Target, the Arm DNA-binding domain-containing protein of Bordetella hinzii: MPIQVVPLTDARCRRAAFKLGGKNKLPDGGGLYLELKPNGSKTWRMRYVRPSTGKESTLTFGNYPAVSLAAAREKRAEAERKIAAGQDPDLKAAAPPPPPPPATTACRRTPSR

Starting antibody Fv, numbered sequentially along each chain (H: heavy, L: light; unprefixed residues are the target's): VH: QVQLKESGPGLVAPSQSLSITCTVSGFSLTDYGVNWVRQPPGKGLEWLGMIDDEGDTGYNSALKSRLSISKDNSKSQVFLKMNSLHTDDTARYYCARSTKVGLNYWGQGTTLTVSS VL: DIQMTQSPASLSASVGETVTITCRASGNIDNYVAWYQQKQGKSPQLLVYYASNLADGVPSRFSGSGSGTQYSLKINSLQPEDFGSYYCQHGYNLPVTFGGGTKLEIK

Computed backbone of the complex, before any changes:
């Protein structure tokens, strides 16, 4: 059983600030966390494993408070559904490779079937 | 081994600009933040600012209008720029790696003298 | 901004004595305090982080304590190599600030 993360509250998100030498990634569960930066920005991030490579990667959902805690959780749930379907929720990495040329339509004018 | 080394001009005239380079080795600037700290002769430590692993910066409030910190991850270099120099800016300038445990690796420092 | 008031500014003690250096923060810093030693002519070195944790390789005669706004560094059984300056530093928020320093001289 993984250790259960205590979910964030809106009050915690609002009051949190970057701390040199402190905890600056505040987890909410399911790989979602609020990242506190030295310039005072607070950014929603989600750790996940890319379906195509098996390597750890991170999504960015936007900054608190423009992206609320509830909205960040909704974005996490959407990303989880894509991962469960074998899709990469990172749109930049989700583009399929170009299909190979069909063998029956090669430029040598082989007959198509 | 983790190392940081500062290099700078040594002597600069008042009103001119300073540029000091911190060259790091043994770690990636995409994994750790770097802080700048100075120490005037015979005096204490003064934090100048930092740049984190993602490139976000923070600055000493009294010096913010004159400071700029940037980095080049591919060259393993962090840059401190300070404009409008005064003789009071004469100090030893350090770069130091920040982690959750504080500033755990420091360069040897480079001396800046601001004099006519 | 949070300021760190460090005392005393200077201190003389004999080998074998115990000394204590203190820092007061102008606001609560929740143990986000580090202590540094700087020997003459050298770069600072981290001694203590998060108020009470010893950095790697630091002798057990050093200890940190405190909470809220009041923090201390204690050196038991002072050794000749402990001569130098000591600084506290908060990392609670930006900007980071250092205490004014304590110069420790061995009698």
């Amino acid at each position: 059983m993984p250790i259960q993360v205590v979910p964030l509250t809106d009050a915690r998100c609002r009051r949190a600030a970057f701390k040199l030498g402190g905890k600056n990634k505040l987890p909410d569960g399911g790989g979602l966390y609020l990242e506190l930066k030295p310039n005072g920005s607070k950014t929603w991030r989600m750790r996940y494993v890319r379906p195509s490579t098996g390597k750890e990667s991170t999504l960015t959902f936007g900054n608190y408070p423009a992206v609320s805690l509830a909205a960040a959780r909704e974005k996490r749930a959407e990303a989880e559904r894509k991962i469960a379907a074998g899709q990469d929720p990172d749109l930049k990495a989700a583009a399929p490779p170009p299909p190979p040329p069909p063998a029956t339509t090669a430029c040598r004018r082989t007959p198509s079937r | 081994q983790v190392q940081l080394k500062e290099s700078g001009p040594g002597l600069v005239a008042p009103s001119q600009s300073l540029s000091i380079t911190c060259t790091v080795s043994g770690f990636s600037l995409t994994d750790y933040g770097v802080n700048w700290v100075r120490q005037p002769p015979g005096k204490g430590l003064e934090w100048l600012g930092m740049i984190d692993d993602e490139g976000d910066t923070g600055y000493n409030s009294a010096l913010k209008s004159r400071l700029s910190i940037s980095k080049d991850n591919s060259k393993s270099q962090v840059f401190l720029k300070m404009n409008s120099l005064h003789t009071d800016d004469t100090a030893r300038y350090y770069c130091a790696r920040s982690t959750k445990v504080g500033l755990n690796y420091w360069g040897q420092g480079t001396t800046l003298t601001v004099s006519s | 901004d949070i300021q760190m008031t460090q005392s005393p500014a200077s201190l003389s003690a004999s080998v074998g004595e115990t000394v204590t250096i203190t820092c007061r923060a102008s606001g609560n810093i929740d143990n986000y305090v580090a202590w540094y030693q700087q020997k003459q002519g050298k770069s600072p070195q981290l001694l203590v982080y998060y108020a009470s944790n010893l950095a790697d390789g630091v002798p057990s005669r050093f200890s940190g304590s405190g909470s809220g706004t009041q923090y201390s560094l204690k050196i038991n059984s002072l050794q000749p190599e402990d001569f130098g300056s000591y600084y506290c530093q908060h990392g609670y928020n930006l900007p980071v600030t250092f205490g004014g320093g304590t110069k420790l001289e061995i009698k």

All structures and outcomes here come from prediction rather than measurement.

## Variant 1

S to W at position H:98 with L to W at position L:94 yields a looser predicted binder than the starting reference. Neither design docks reliably, so contacts cannot explain the effect of these bulky rings in CDR-H3 and CDR-L3.

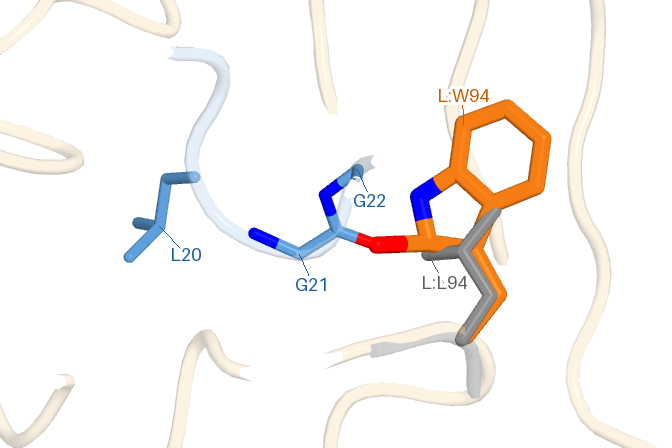
L to W at position L:94 near L20, G21 and G22, with the old binder overlaid on the new pose (old side chain gray, new orange, target blue). These views use one predicted model apiece and draw its polar contacts as dashes; the discussion ignores those that don't recur across predictions.

## Variant 2

For G to Y at position L:91, the computed verdict is weaker binding. A large ring replaces a flexible CDR-L3 glycine, but the binding mode stays uncertain.

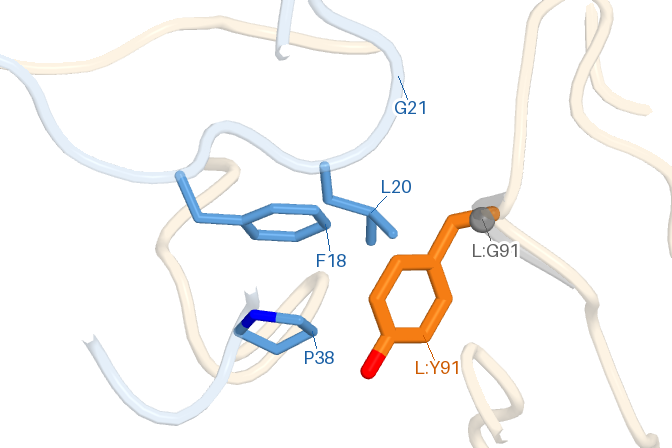
G to Y at position L:91 near F18, L20, G21 and P38, old binder overlaid.

## Variant 3

With M to L at position H:50 and D to L at position H:52, modelled binding drops. CDR-H2 loses a charge and becomes more hydrophobic, with no dependable contacts to show which substitution matters.

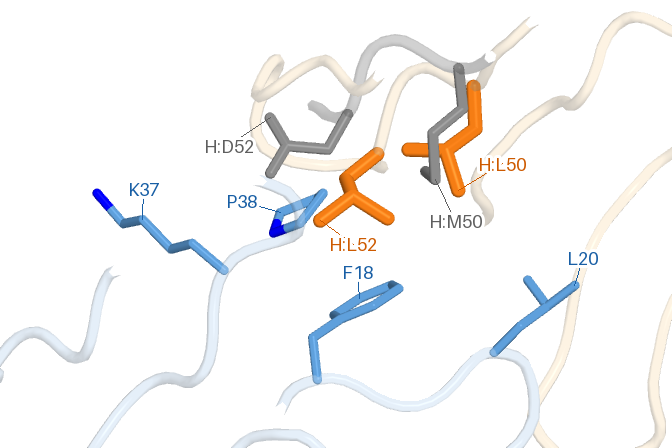
The leucine substitutions at H:50 and H:52 near F18, L20, K37 and P38.

## Variant 4

The takeaway for G to W at position L:91 is that predicted binding deteriorates. Placement remains unresolved, though a second unfavorable aromatic suggests limited room here.

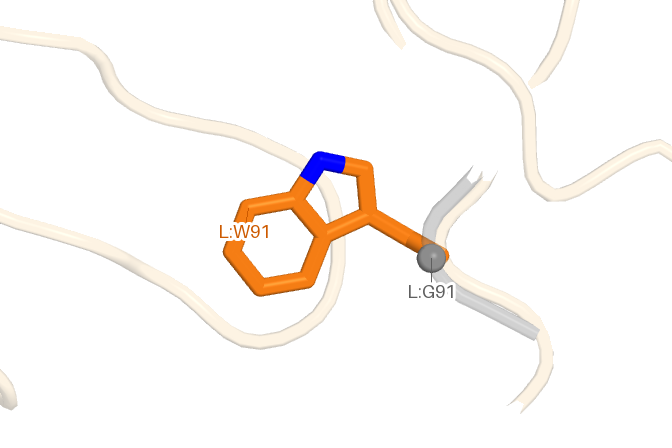
G to W at position L:91, old binder overlaid, with no target residue close enough to draw.

## Variant 5

Y to W at position L:32 with G to M at position L:91 reduces expected binding. Both add bulk, in CDR-L1 and CDR-L3 respectively, and neither has contacts firm enough to interpret.

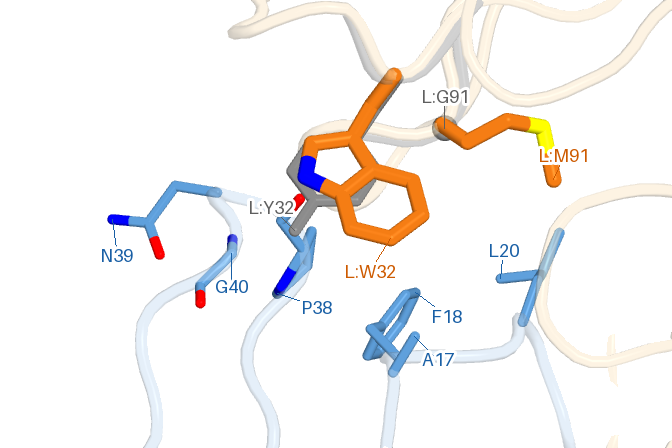
Y to W at position L:32 and G to M at position L:91 near A17, F18, L20 and P38, old binder overlaid.

## Variant 6

Y to P at position L:92 gives a looser predicted binder. Proline removes a ring and a backbone NH while stiffening CDR-L3, but the uncertain docking leaves the cause open.

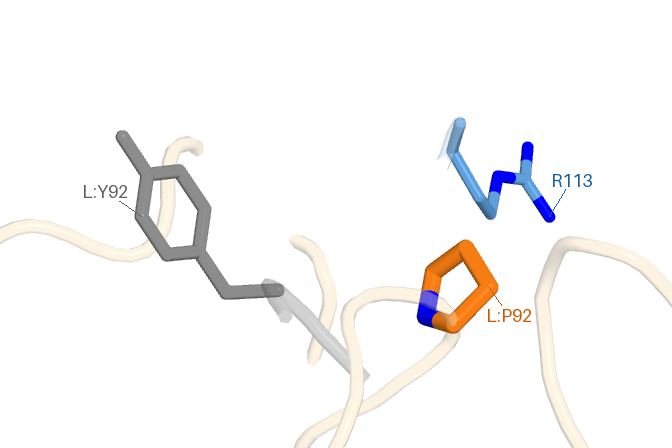
Y to P at position L:92 near R113, old binder overlaid.

## Variant 7

For S to G at position H:98 and G to D at position H:102, the modelled verdict is worse binding. CDR-H3 changes in flexibility and gains a charge, again without a trustworthy placement.

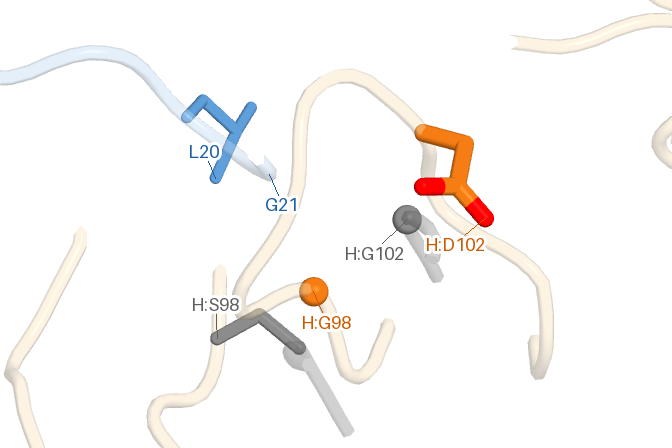
S to G at position H:98 and G to D at position H:102 near L20 and G21.

## Variant 8

With G to F at position L:91 and V to L at position L:96, computed binding falls. No reliable contacts emerge, though every enlargement of L:G91 so far has accompanied a decline. The starting design remains the reference.

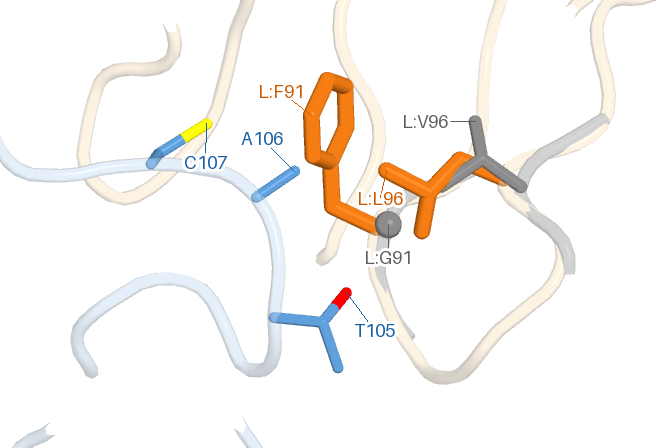
G to F at position L:91 and V to L at position L:96 near T105, A106 and C107, old binder overlaid.

## Variant 9

For T to A at position H:57 and L to M at position L:94, the takeaway is improved predicted binding. The Fv now has a credible pose. L:M94 rests against F18 and P38, while H:A57 in CDR-H2 grazes P38 and N39. Flexible methionine plausibly suits these nonpolar rings, although the two effects cannot be separated. This becomes the reference.

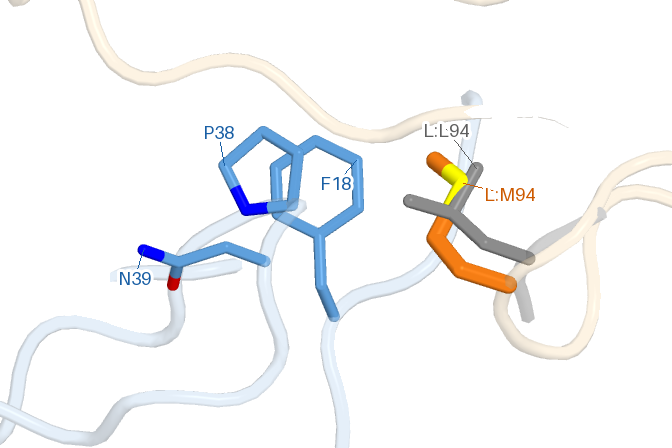
L to M at position L:94 near F18, P38 and N39.

## Variant 10

E to D at position H:54 with Y to F at position L:32 sharply reduces predicted binding. In the reference, H:E54 forms a salt bridge with K25 despite nearby E35, and L:Y32 lies against K19 and G22. The variant no longer docks convincingly. The shorter acid may fail to reach K25, or the lost hydroxyl may matter. Neither substitution is kept.

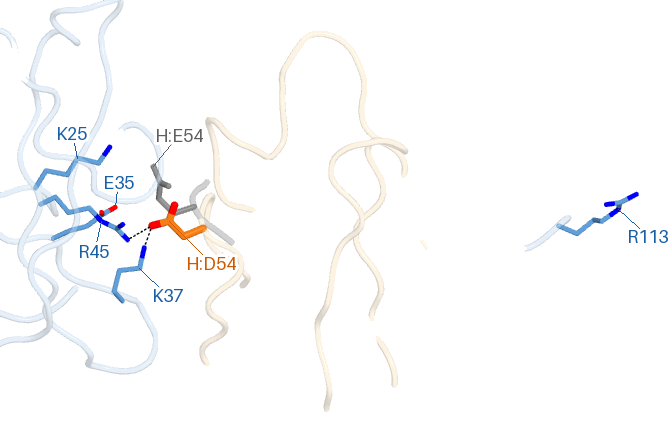
E to D at position H:54 near K25, E35, K37 and R45.

## Variant 11

S to T at position H:98 with Y to R at position L:32 yields a tighter predicted binder. Where H:S98 only brushes L20, H:T98 packs against it, probably through its added methyl. L:R32 keeps the contact with K19, loses G22 and brings like charges together.

Elsewhere, H:V101 gains a backbone-to-backbone hydrogen bond with L20, and L:M94 also reaches L20. A closer fit around this leucine may outweigh the repulsion. Both substitutions enter the reference.

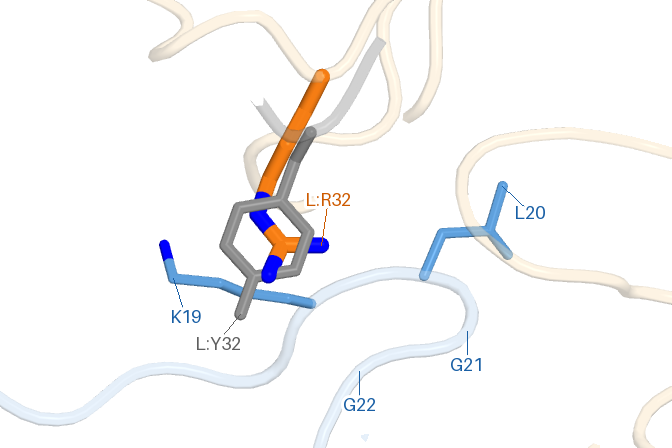
Y to R at position L:32 near K19, L20, G21 and G22.

## Variant 12

For G to A at position H:102 and Y to T at position L:92, the computed verdict is much weaker binding. H:102 just skims L20 in either form. L:Y92 has a backbone hydrogen bond to K19, whereas L:T92 only grazes F18 and K19. Losing the tyrosine may be costly, but alanine could also strain CDR-H3. The reference stands.

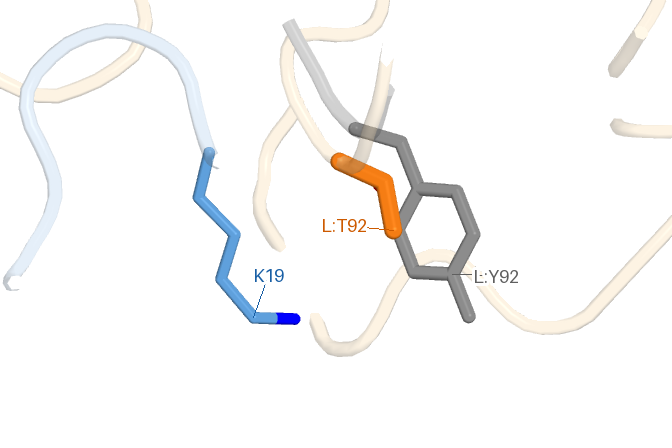
Y to T at position L:92 near K19.

## Variant 13

With K to R at position H:100 and V to F at position H:101, modelled binding holds about steady. H:R100 lightly touches L20 as well as the lysine's neighbor, G21. H:F101 retains valine's main-chain bond to L20 and adds packing against K19 and G22. The added contact brings no evident net benefit, and the pair is not kept.

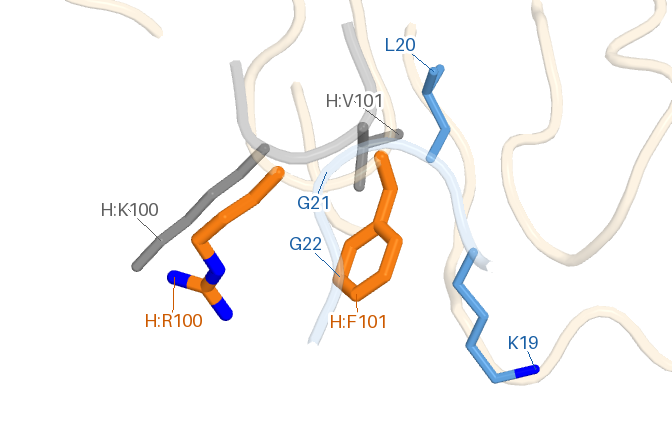
K to R at position H:100 and V to F at position H:101 near K19, L20, G21 and G22.

## Variant 14

The takeaway for D to S at position H:56 and A to G at position H:57 is poorer predicted binding. H:S56 touches K37 and P38 and sheds aspartate's repulsion with E35, but forfeits its salt bridge to K37. H:G57 replaces light contact with a main-chain hydrogen bond to N39.

H:E54 switches its salt bridge from K25 to R45, H:D52 no longer sits near E35, and L:M94 loses L20. The lysine pairings may be worth more than the relief from repulsion. The reference is unchanged.

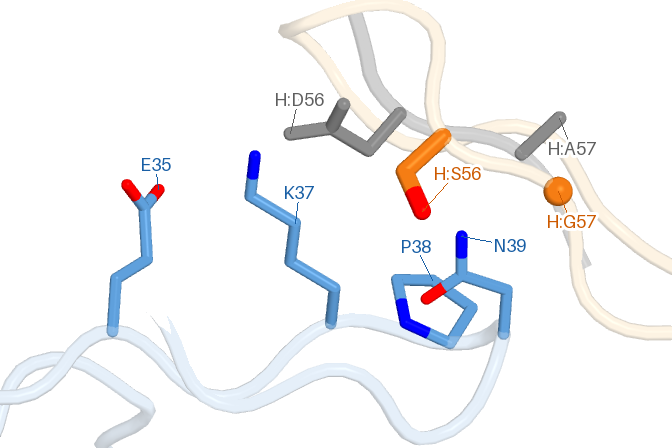
D to S at position H:56 and A to G at position H:57 near E35, K37, P38 and N39.

## Variant 15

N to L at position L:93 boosts expected binding. Asparagine grazes F18, and leucine adds only a light touch on A17, so the gain may come from neighbors shifting. L:Y92 trades its hydrogen bond to K19 for packing, and L:R32 loses its close like-charge encounter with K19. L:M94 gives up L20. The substitution is kept.

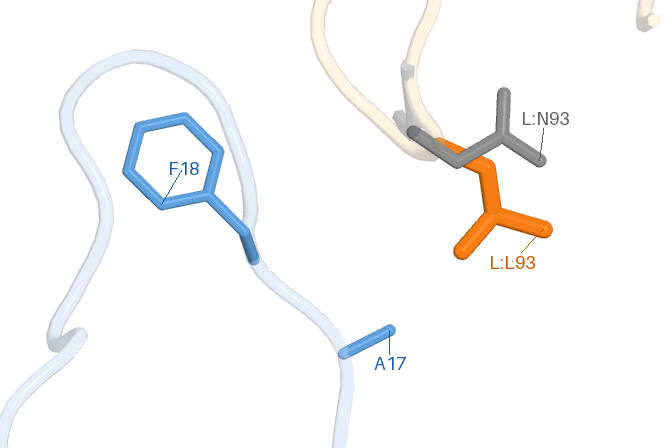
N to L at position L:93 near A17 and F18.

## What the predictions favor

Variant 15 is the best design, carrying H:A57, H:T98, L:R32, L:L93 and L:M94. Its predicted binding is far better than the start's, with moderate confidence in the interface.

Final sequence: VH: QVQLKESGPGLVAPSQSLSITCTVSGFSLTDYGVNWVRQPPGKGLEWLGMIDDEGDAGYNSALKSRLSISKDNSKSQVFLKMNSLHTDDTARYYCARTTKVGLNYWGQGTTLTVSS VL: DIQMTQSPASLSASVGETVTITCRASGNIDNRVAWYQQKQGKSPQLLVYYASNLADGVPSRFSGSGSGTQYSLKINSLQPEDFGSYYCQHGYLMPVTFGGGTKLEIK

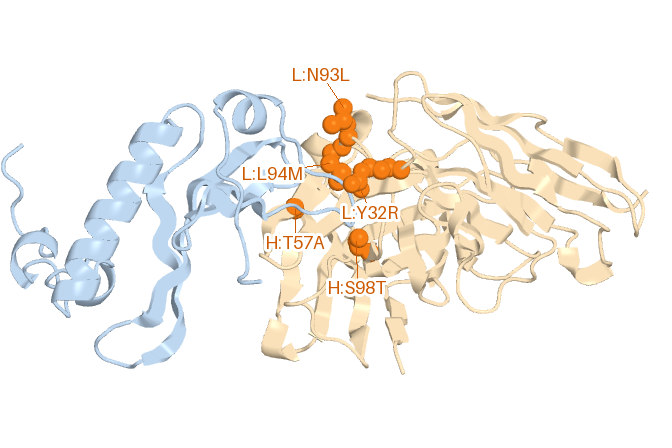
The final complex, target pale blue and binder pale orange, with substituted side chains as orange spheres.

The predictions favor nonpolar packing on the target's loops. H:M50, H:D52 and L:M94 cover F18 and P38, while L:R32 and L:Y92 lie along K19. L20 sits against the compact H:T98 and L:V96 and forms backbone hydrogen bonds with H:V101 and L:G91. On the strands, acidic CDR-H2 residues suit the lysines despite nearby E35: H:D53 and H:E54 pair with K25, and H:D56 with K37.

The models favor keeping glycine at L:91, tyrosine at L:92 and leucine at L:93. On evidence from paired substitutions only, they also favor methionine at L:94, threonine at H:98 and glycine at H:102, and argue against shortening H:E54 or neutralizing H:D56.